Engineer: The target is the YjbR protein from Micrococcales, possibly a single domain of it. The binder is an 83-residue minibinder.
Target sequence: MTRNDRYEALRTALEQDPDLDVTAREGALFVRLTRFAFLEGDALAVRLPEGRADDLIERGIAELLRQDPELKARWVTIADTEDWSELAAEAHELASGHAPGNRS
Starting binder sequence: QSLFEETFEYFLDVLEEIGELDEKSVKAKKKLAKLVSSSKRRTFLKIIFKTFRKEFKDNKEALDIISFEKENLLDVLAIEESN

The predicted pose of the binder on its target:
Amino acid sequence: MTRNDRYEALRTALEQDPDLDVTAREGALFVRLTRFAFLEGDALAVRLPEGRADDLIERGIAELLRQDPELKARWVTIADTEDWSELAAEAHELASGHAPGNRS
Amino acid sequence: QSLFEETFEYFLDVLEEIGELDEKSVKAKKKLAKLVSSSKRRTFLKIIFKTFRKEFKDNKEALDIISFEKENLLDVLAIEESN
């Protein structure tokens, strides 16, 4: 099963759940028009809370893709497809809250 | 309607719903977004977000929302520019 097939399976599972409000557009996954995941080369890109992202990077599970100094969130890439479902769900939760700091 | 326009309008609707932007301002900014050529959208966003950061400088909740959606809108523009 290719990495694109794994991404397609993830996309389908998320889109099929009516409670999640997920739409696939322009090669990315959105919850109510906020992007939370996309396929970056062979890895899944997800936006996660700063602390979670930094922990995953320190453990070698994720690689930093992009950060904005003003945000308490980071885009990271996840190479291991077995981690994609869990981390996409975490990215979806962050995006559903609309703001990186709203966890307070 | 483009993904940019939909995303920008949604962002304005969120600000209206939480009481930070009135209906008149939302309508005016939606009109402006429709008139901006695709090549000028990035400059348009910079102007809008500079204005919002000044307007909401003492409102941390609004600033957090604005910062989050700024990144999202720039990502959407990057997607459209690569297509």
How does the starting design sit?

Analyst: Structures and binding effects here are all model predictions, not experimental findings. In the model, the binder's first and fourth helices cover the target. On helix 1, Leu3 packs on target Arg25 and Glu26, Glu6 forms a salt bridge with Arg25, and Tyr10 packs on Arg32 and Leu33. Helix 3 adds a salt bridge from Arg53 to target Glu70. On helix 4, Phe68 fills a patch made by Thr34, Arg47, Leu94, Ala95 and His98, while Glu71 and Asp75 pair with target arginines. Asn72 hydrogen-bonds to the backbone of Leu33 and Arg35. Near the end of the chain, Ile79 packs on Glu26 and Arg35, and Asn83 hydrogen-bonds to Glu26.

Engineer: The first candidate carries two mutations, Val14 to Met on helix 1 and Glu71 to His on helix 4. What happens?

Analyst: The pair is predicted to strengthen binding by a large margin, and it becomes the parent sequence. Val14 has no steady contact, whereas Met14 packs on target Ala99 and Pro100. Glu71 gives up salt bridges with Arg47 and Arg66; His71 instead packs on Asp68 and Leu71 and hydrogen-bonds to Glu70 and the backbone of Pro69. Met's longer side chain probably helps it reach the loop, but the two effects can't be separated.

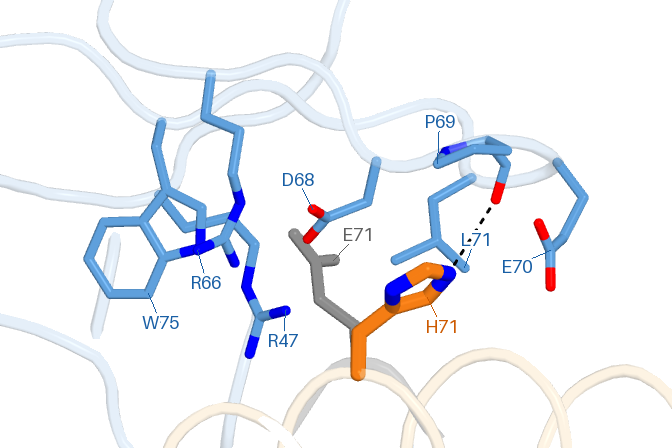
Glu71 to His, with the old side chain in gray, the new one in orange and target residues in blue, among them Arg47, Arg66, Asp68 and Glu70. Throughout, dashed lines are the polar contacts of just the one model drawn; the text follows the consensus of the predictions, so the two can differ.

Engineer: Next, three helix 1 mutations: Glu6 to Gln, Met14 to Leu and Glu17 to Leu.

Analyst: This candidate is strongly disfavored by the calculation, so the parent sequence stays. There, Glu6 pairs with target Arg25, and Met14 and Glu17 pack on the 99–100 loop. The model finds no reliable placement for the variant, so its new contacts can't be read. Gln6 has no charge to offer Arg25, which may contribute.

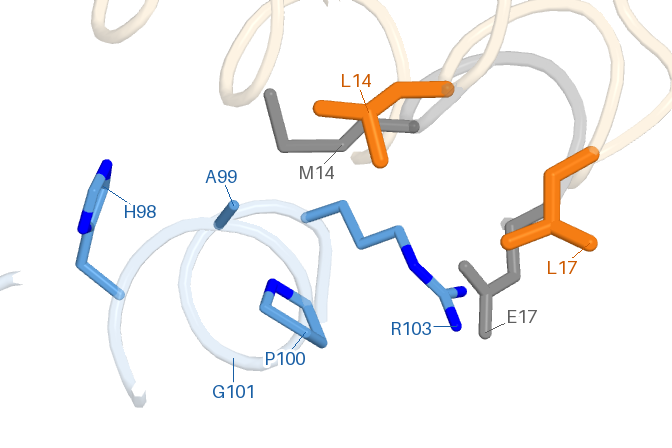
Met14 to Leu and Glu17 to Leu, near target Ala99, Pro100 and Gly101.

Engineer: Now Tyr10 to Lys on helix 1, together with Asp75 to Ser on helix 4.

Analyst: Predicted affinity is far lower, and the parent sequence is kept. Tyr10 packs on target Arg32 and Leu33, and Asp75 forms salt bridges with Arg35 and Arg66. The variant has no dependable pose. Charge is a plausible reason: Ser75 can't pair with arginines, and Lys10 brings a positive charge towards Arg32.

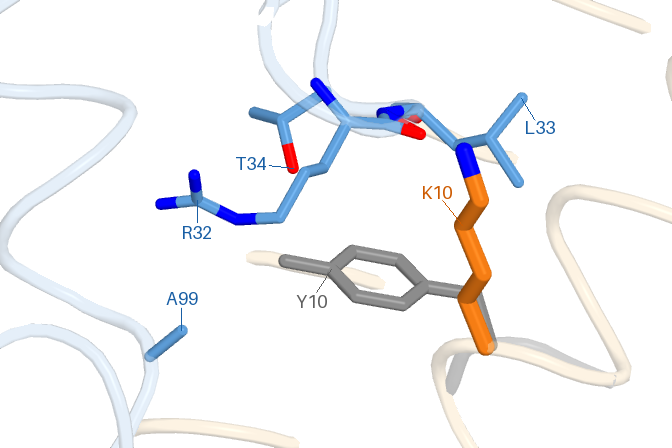
Tyr10 to Lys, laid onto the earlier design's pose, with target Arg32, Leu33, Thr34 and Ala99.

Engineer: What about Thr43 to Lys on helix 3 with Ser67 to Thr on helix 4?

Analyst: The combination is predicted to be highly deleterious, and the parent sequence holds. Oddly, the contacts look fine. Residue 43 has no steady contact before or after, while Thr67 keeps Ser67's packing on target Glu70 and adds Leu71. Nothing at the interface explains the drop.

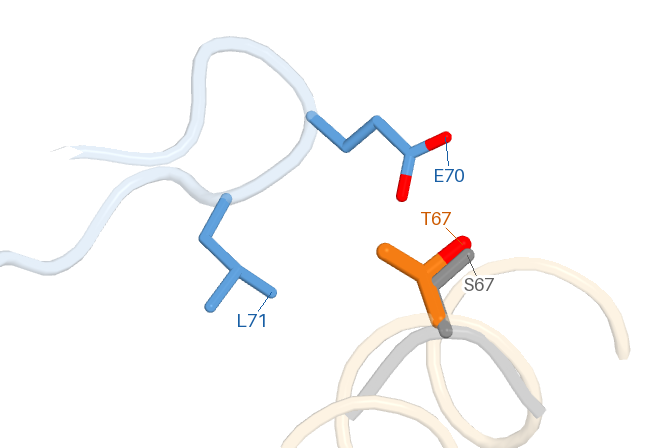
Ser67 to Thr, beside target Glu70 and Leu71.

Engineer: The next candidate combines Leu3 to Met, Asp75 to Gly and Ile79 to Val.

Analyst: It is predicted to weaken binding severely, so the parent sequence is unchanged. In that parent, Leu3 packs on target Glu26 and Phe30, Asp75 pairs with Arg35 and Arg66, and Ile79 packs on Glu26. The variant's placement is too uncertain to list replacements. Gly75 has no side chain with which to pair with the arginines, a likely part of the loss, though three mutations share it.

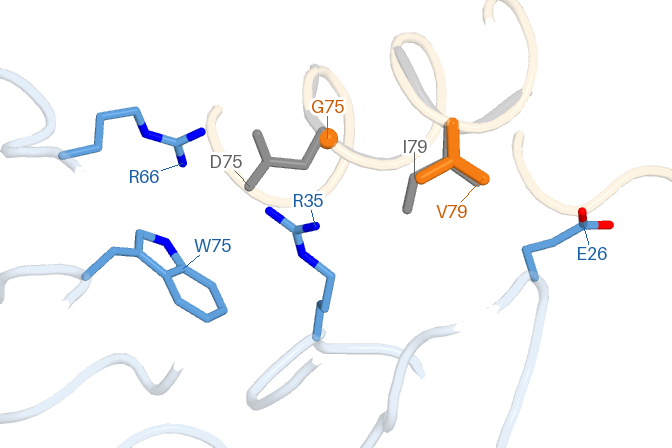
Asp75 to Gly and Ile79 to Val, laid onto the earlier design's pose, with target Glu26, Arg35 and Arg66.

Engineer: A single mutation now: Lys70 to Pro, within helix 4.

Analyst: Binding is predicted to be greatly impaired, and the parent sequence remains. Lys70 forms a salt bridge with target Glu70. Proline has no charge to replace it and generally fits poorly inside a helix, so either effect could contribute. The model gives no trustworthy pose for the variant.

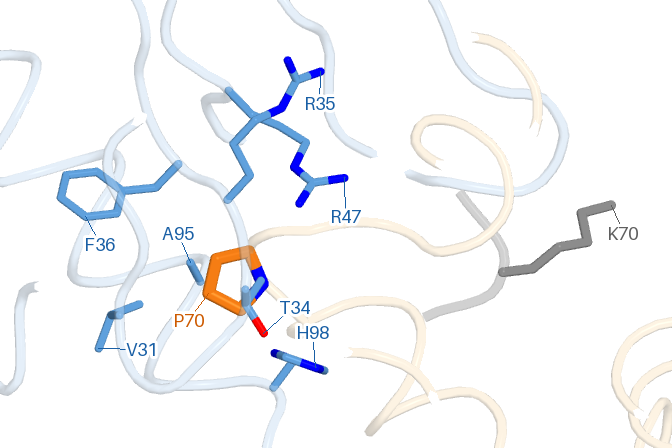
Lys70 to Pro, laid onto the earlier design's pose, with target Thr34, Arg35, Arg47 and His98.

Engineer: Then Ile18 to Met on helix 1, Arg53 to Ala on helix 3 and His71 to Ile on helix 4.

Analyst: The calculation disfavors this trio heavily, and the parent sequence stands. Ile18 packs on target Pro100, Arg53 pairs with Glu70, and His71 packs and hydrogen-bonds around residues 68–71. The variant can't be placed with confidence. Ala53 has no charge for Glu70 and Ile71 has no side-chain hydrogen bond to give, so lost polar contacts may matter, but the blame can't be divided.

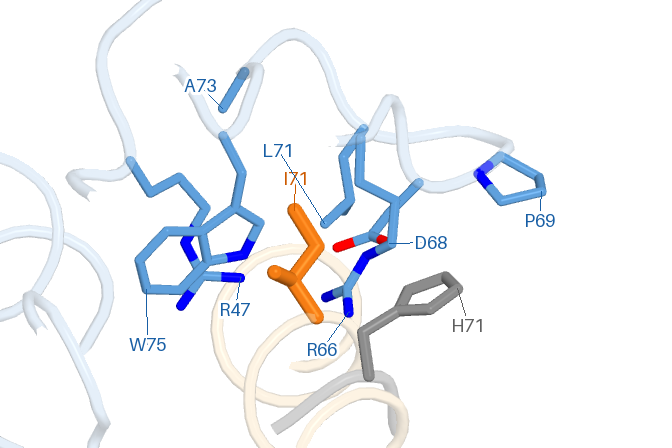
His71 to Ile, laid onto the earlier design's pose, with target Asp68, Pro69 and Leu71.

Engineer: Consider Leu3 to Asn with Phe68 to His.

Analyst: Predicted affinity is much lower, leaving the parent sequence in place. Leu3 packs on target Glu26 and Phe30, and Phe68 on Thr34, Arg47 and His98. Both replacements are more polar than the originals, which probably suits these packing positions less well. No settled pose emerges to show what they touch.

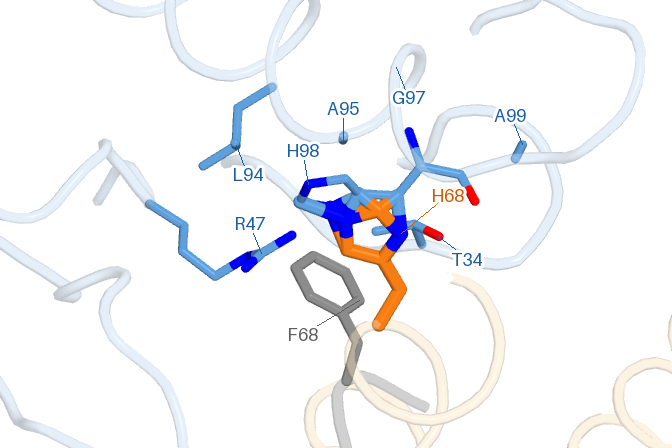
Phe68 to His, with target Thr34, Arg47, Leu94 and His98.

Engineer: Three more on helix 4: Glu69 to Leu, Lys70 to Arg and Val76 to Ile.

Analyst: The set is predicted to be strongly deleterious, and the parent sequence continues. Glu69 hydrogen-bonds to target Thr34 and His98, Lys70 pairs with Glu70, and Val76 packs on Phe30. Leu69 can't form side-chain hydrogen bonds, which may be costly. Arg70 keeps the positive charge, so charge loss can't be the fault there. The variant's own contacts are unresolved.

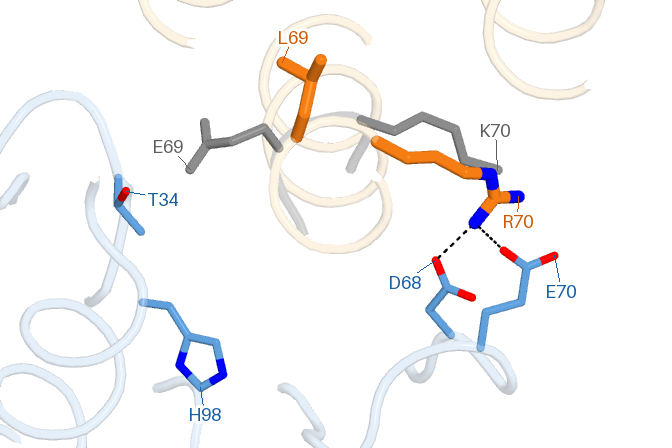
Lys70 to Arg and Glu69 to Leu, with target Thr34, Asp68, Glu70 and His98.

Engineer: Thr7 to Ala on helix 1, by itself?

Analyst: This mutation is predicted to be beneficial, a clear gain, and the candidate becomes the parent sequence. The local contacts barely account for it: Thr7 and Ala7 alike only graze target Leu33. Elsewhere, Phe68 now also packs on Leu94, but whether that drives the gain is unclear.

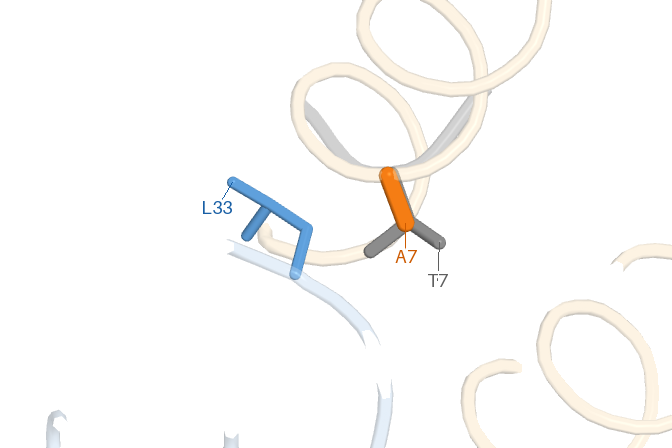
Thr7 to Ala, beside target Leu33.

Engineer: Now Glu20 to Ala in a loop, with Ala78 to Glu and Ile79 to Met on helix 4.

Analyst: The candidate is predicted to weaken binding badly, so the parent sequence keeps Ala7 and goes no further. Residue 20 makes no steady contact either way, and Glu78 just reaches target Arg66. Met79 even gains packing on Ala28 and Phe30 while keeping Glu26 and Arg35. One unfavorable sign is binder Glu80 coming close to target Glu26, like charge near like, but that hardly explains so large a fall.

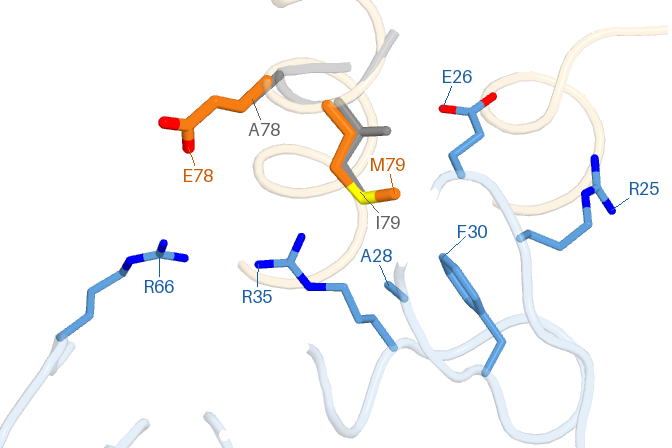
Ile79 to Met and Ala78 to Glu, with target Glu26, Ala28, Phe30 and Arg66.

Engineer: Ser67 to Thr returns, this time with Ile48 to Thr on helix 3 and Glu69 to Gln on helix 4.

Analyst: Together they are predicted to improve binding clearly, and this candidate is the new parent sequence. Thr67 again adds target Leu71 to the packing on Glu70. Gln69 keeps a hydrogen bond to Thr34 and makes another to the backbone of His98. Residue 48 has no steady contact before or after. Asp75 gains a salt bridge with Arg47, while Leu3, Glu6 and Glu17 each lose a packing contact. The gain belongs to the set, but it shows that Thr67 can sit in a favorable design.

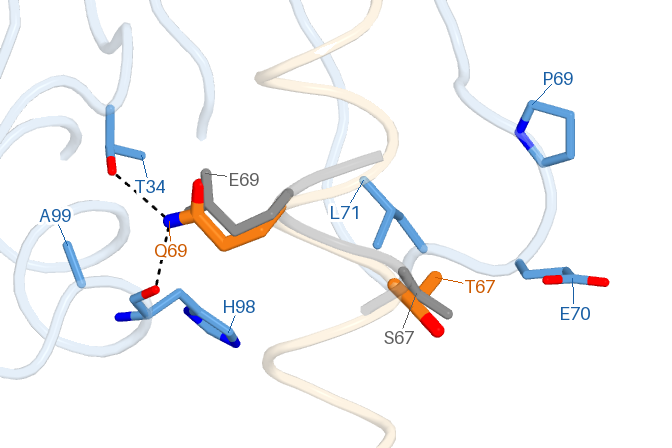
Glu69 to Gln and Ser67 to Thr, with target Thr34, Glu70, Leu71 and His98.

Engineer: Phe68 to Arg, alone.

Analyst: That swap is predicted to impair binding drastically, and the parent sequence is retained. Phe68 packs on target Thr34, Arg47, Leu71, Leu94, Ala95 and His98; Arg68 keeps only His98. Gln69 also loses its hydrogen bonds, and His71 the one to Pro69's backbone. Small gains at Leu3, Glu6 and Lys70 don't compensate. A charged side chain is probably a poor match for this largely nonpolar patch.

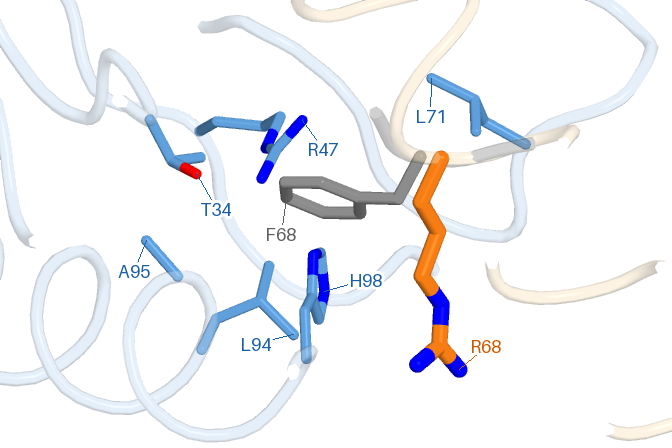
Phe68 to Arg, with target Arg47, Leu71, Leu94, Ala95 and His98.

Engineer: And Glu6 to Ile, Thr67 to Arg and Phe68 to Asp together?

Analyst: The calculation strongly disfavors them, so the parent sequence doesn't move. The mutations replace Glu6's salt bridge with target Arg25, Thr67's packing on Glu70 and Leu71, and Phe68's broad packing. Asp68 is small and charged where a large aromatic ring sits, a likely contributor. With no reliable pose, the individual costs stay unknown.

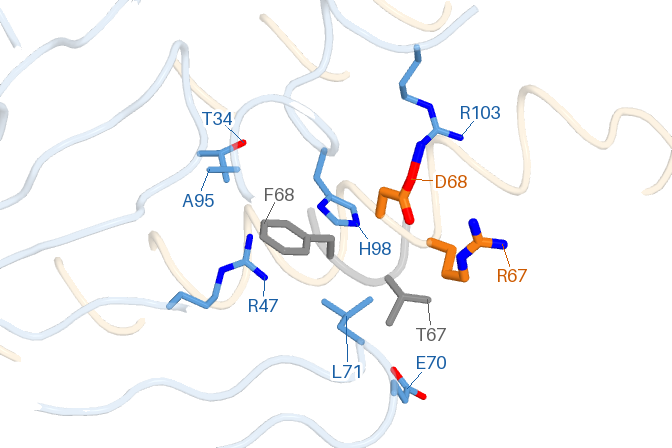
Phe68 to Asp and Thr67 to Arg, with target Arg47, Glu70, Leu71 and His98.

Engineer: The next pair is Glu6 to Ala and Phe68 to Asn.

Analyst: Again predicted affinity is far lower, and the parent sequence persists. Ala6 can't pair with target Arg25, and Asn68 is smaller and more polar than the Phe that packs against Leu71, Leu94 and Ala95. Either loss could hurt; the pair doesn't say which dominates, and the model can't place the variant securely.

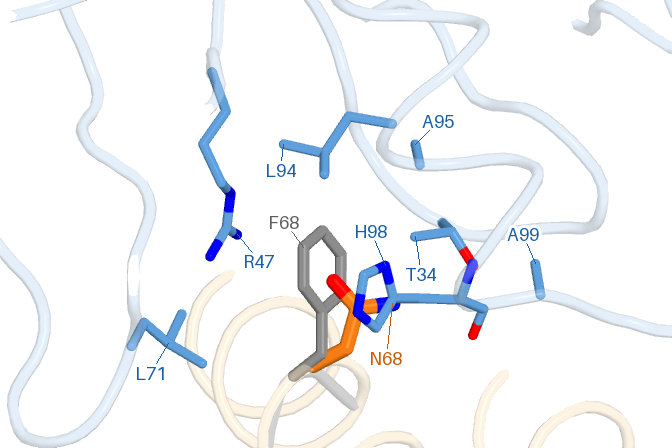
Phe68 to Asn, laid onto the earlier design's pose, with target Thr34, Leu71, Leu94 and His98.

Engineer: Back to helix 1, with Met14 to Val and Glu17 to Leu.

Analyst: The two are predicted to be neutral overall, and the parent sequence is not replaced. Val14 keeps target Pro100 but loses Ala99. Glu17's hydrogen bond to the backbone of Gly101 gives way to Leu17 packing on Pro100. Tyr10 picks up Ala99 and Pro100, while Ile65 loses Pro100. These gains and losses may roughly cancel.

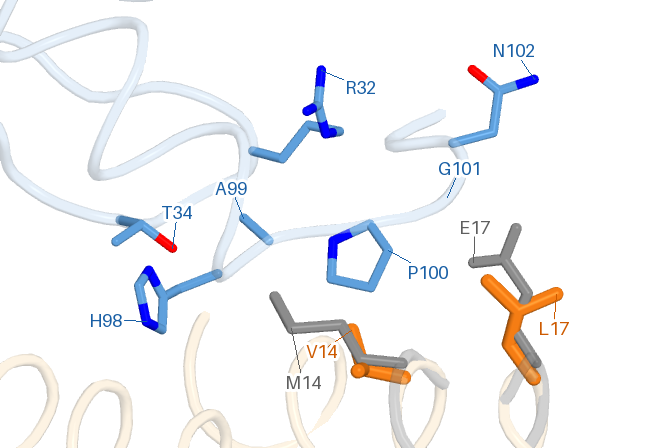
Met14 to Val and Glu17 to Leu, with target Ala99, Pro100, Gly101 and Asn102.

Engineer: Gln69 to Tyr with Asp75 to Tyr, both on helix 4?

Analyst: Binding is predicted to be much weaker, and the parent sequence survives. Gln69 hydrogen-bonds to target Thr34 and His98's backbone, and Asp75 pairs with Arg35, Arg47 and Arg66. Tyr75 lacks the negative charge those arginines favor, a probable factor. The variant's pose is too uncertain to show more.

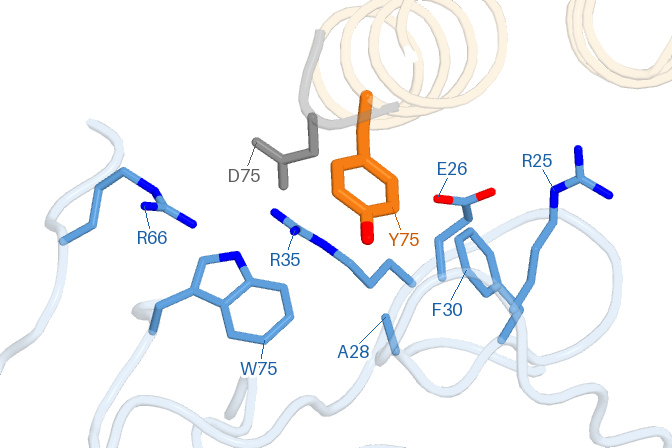
Asp75 to Tyr, with target Glu26, Phe30, Arg35 and Arg66.

Engineer: Finally, Glu17 to Asp.

Analyst: The change is predicted to be essentially neutral, so the parent sequence stands. Glu17 packs on target Gly101 and hydrogen-bonds to its backbone; the shorter Asp17 only brushes Pro100, Gly101 and Asn102. Losing that contact seems to cost little.

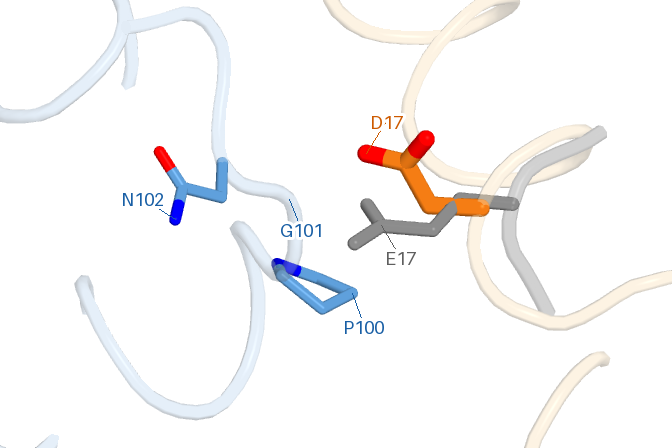
Glu17 to Asp, with target Pro100, Gly101 and Asn102.

Engineer: Which design leads overall?

Analyst: The candidate with Ile48 to Thr, Ser67 to Thr and Glu69 to Gln, which also carries Ala7, Met14 and His71. It is predicted to bind far better than the starting design.
Final binder sequence: QSLFEEAFEYFLDMLEEIGELDEKSVKAKKKLAKLVSSSKRRTFLKITFKTFRKEFKDNKEALDIITFQKHNLLDVLAIEESN

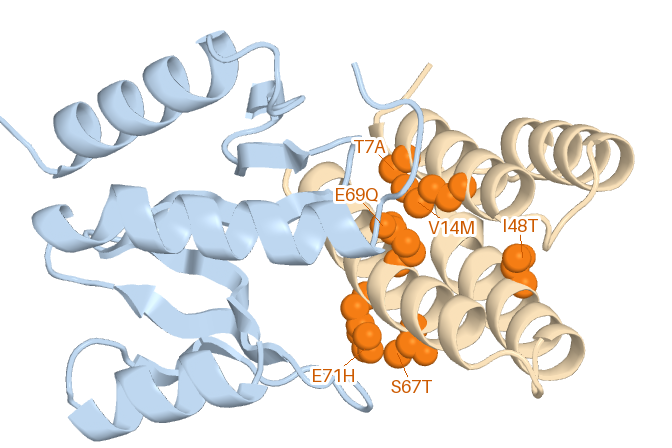
The whole final complex, target in pale blue and binder in pale orange, with side chains that differ from the start as orange spheres.

Engineer: So what does this target want from a binder?

Analyst: The predictions favor a large aromatic at 68, against target Leu71, Leu94, Ala95 and His98. Arg alone is strongly disfavored there, and His, Asn and Asp all appear in failing combinations. They also favor acids facing the target's arginines: Glu6 for Arg25, and Asp75 for Arg35, Arg47 and Arg66. Every neutral replacement tried at either position sits in a much weaker candidate, though never alone.

Around target residues 68–71, polar His71 and Thr67 suit the best design, with Arg53 supplying a positive charge for Glu70. Gln69 fits beside Thr34 and His98, whereas Leu and Tyr there appear only in losing sets. Proline at 70 is best avoided. Leu3, Tyr10 and Ile79 are safest left alone, since their replacements occur only in losing company.

The loop at target residues 99–102 looks more forgiving: Met14 with Glu17, or Val14 with Leu17, comes out about equal, and Asp17 does too. Even so, good contacts alone don't guarantee a good prediction, as the Thr43 and Met79 candidates show.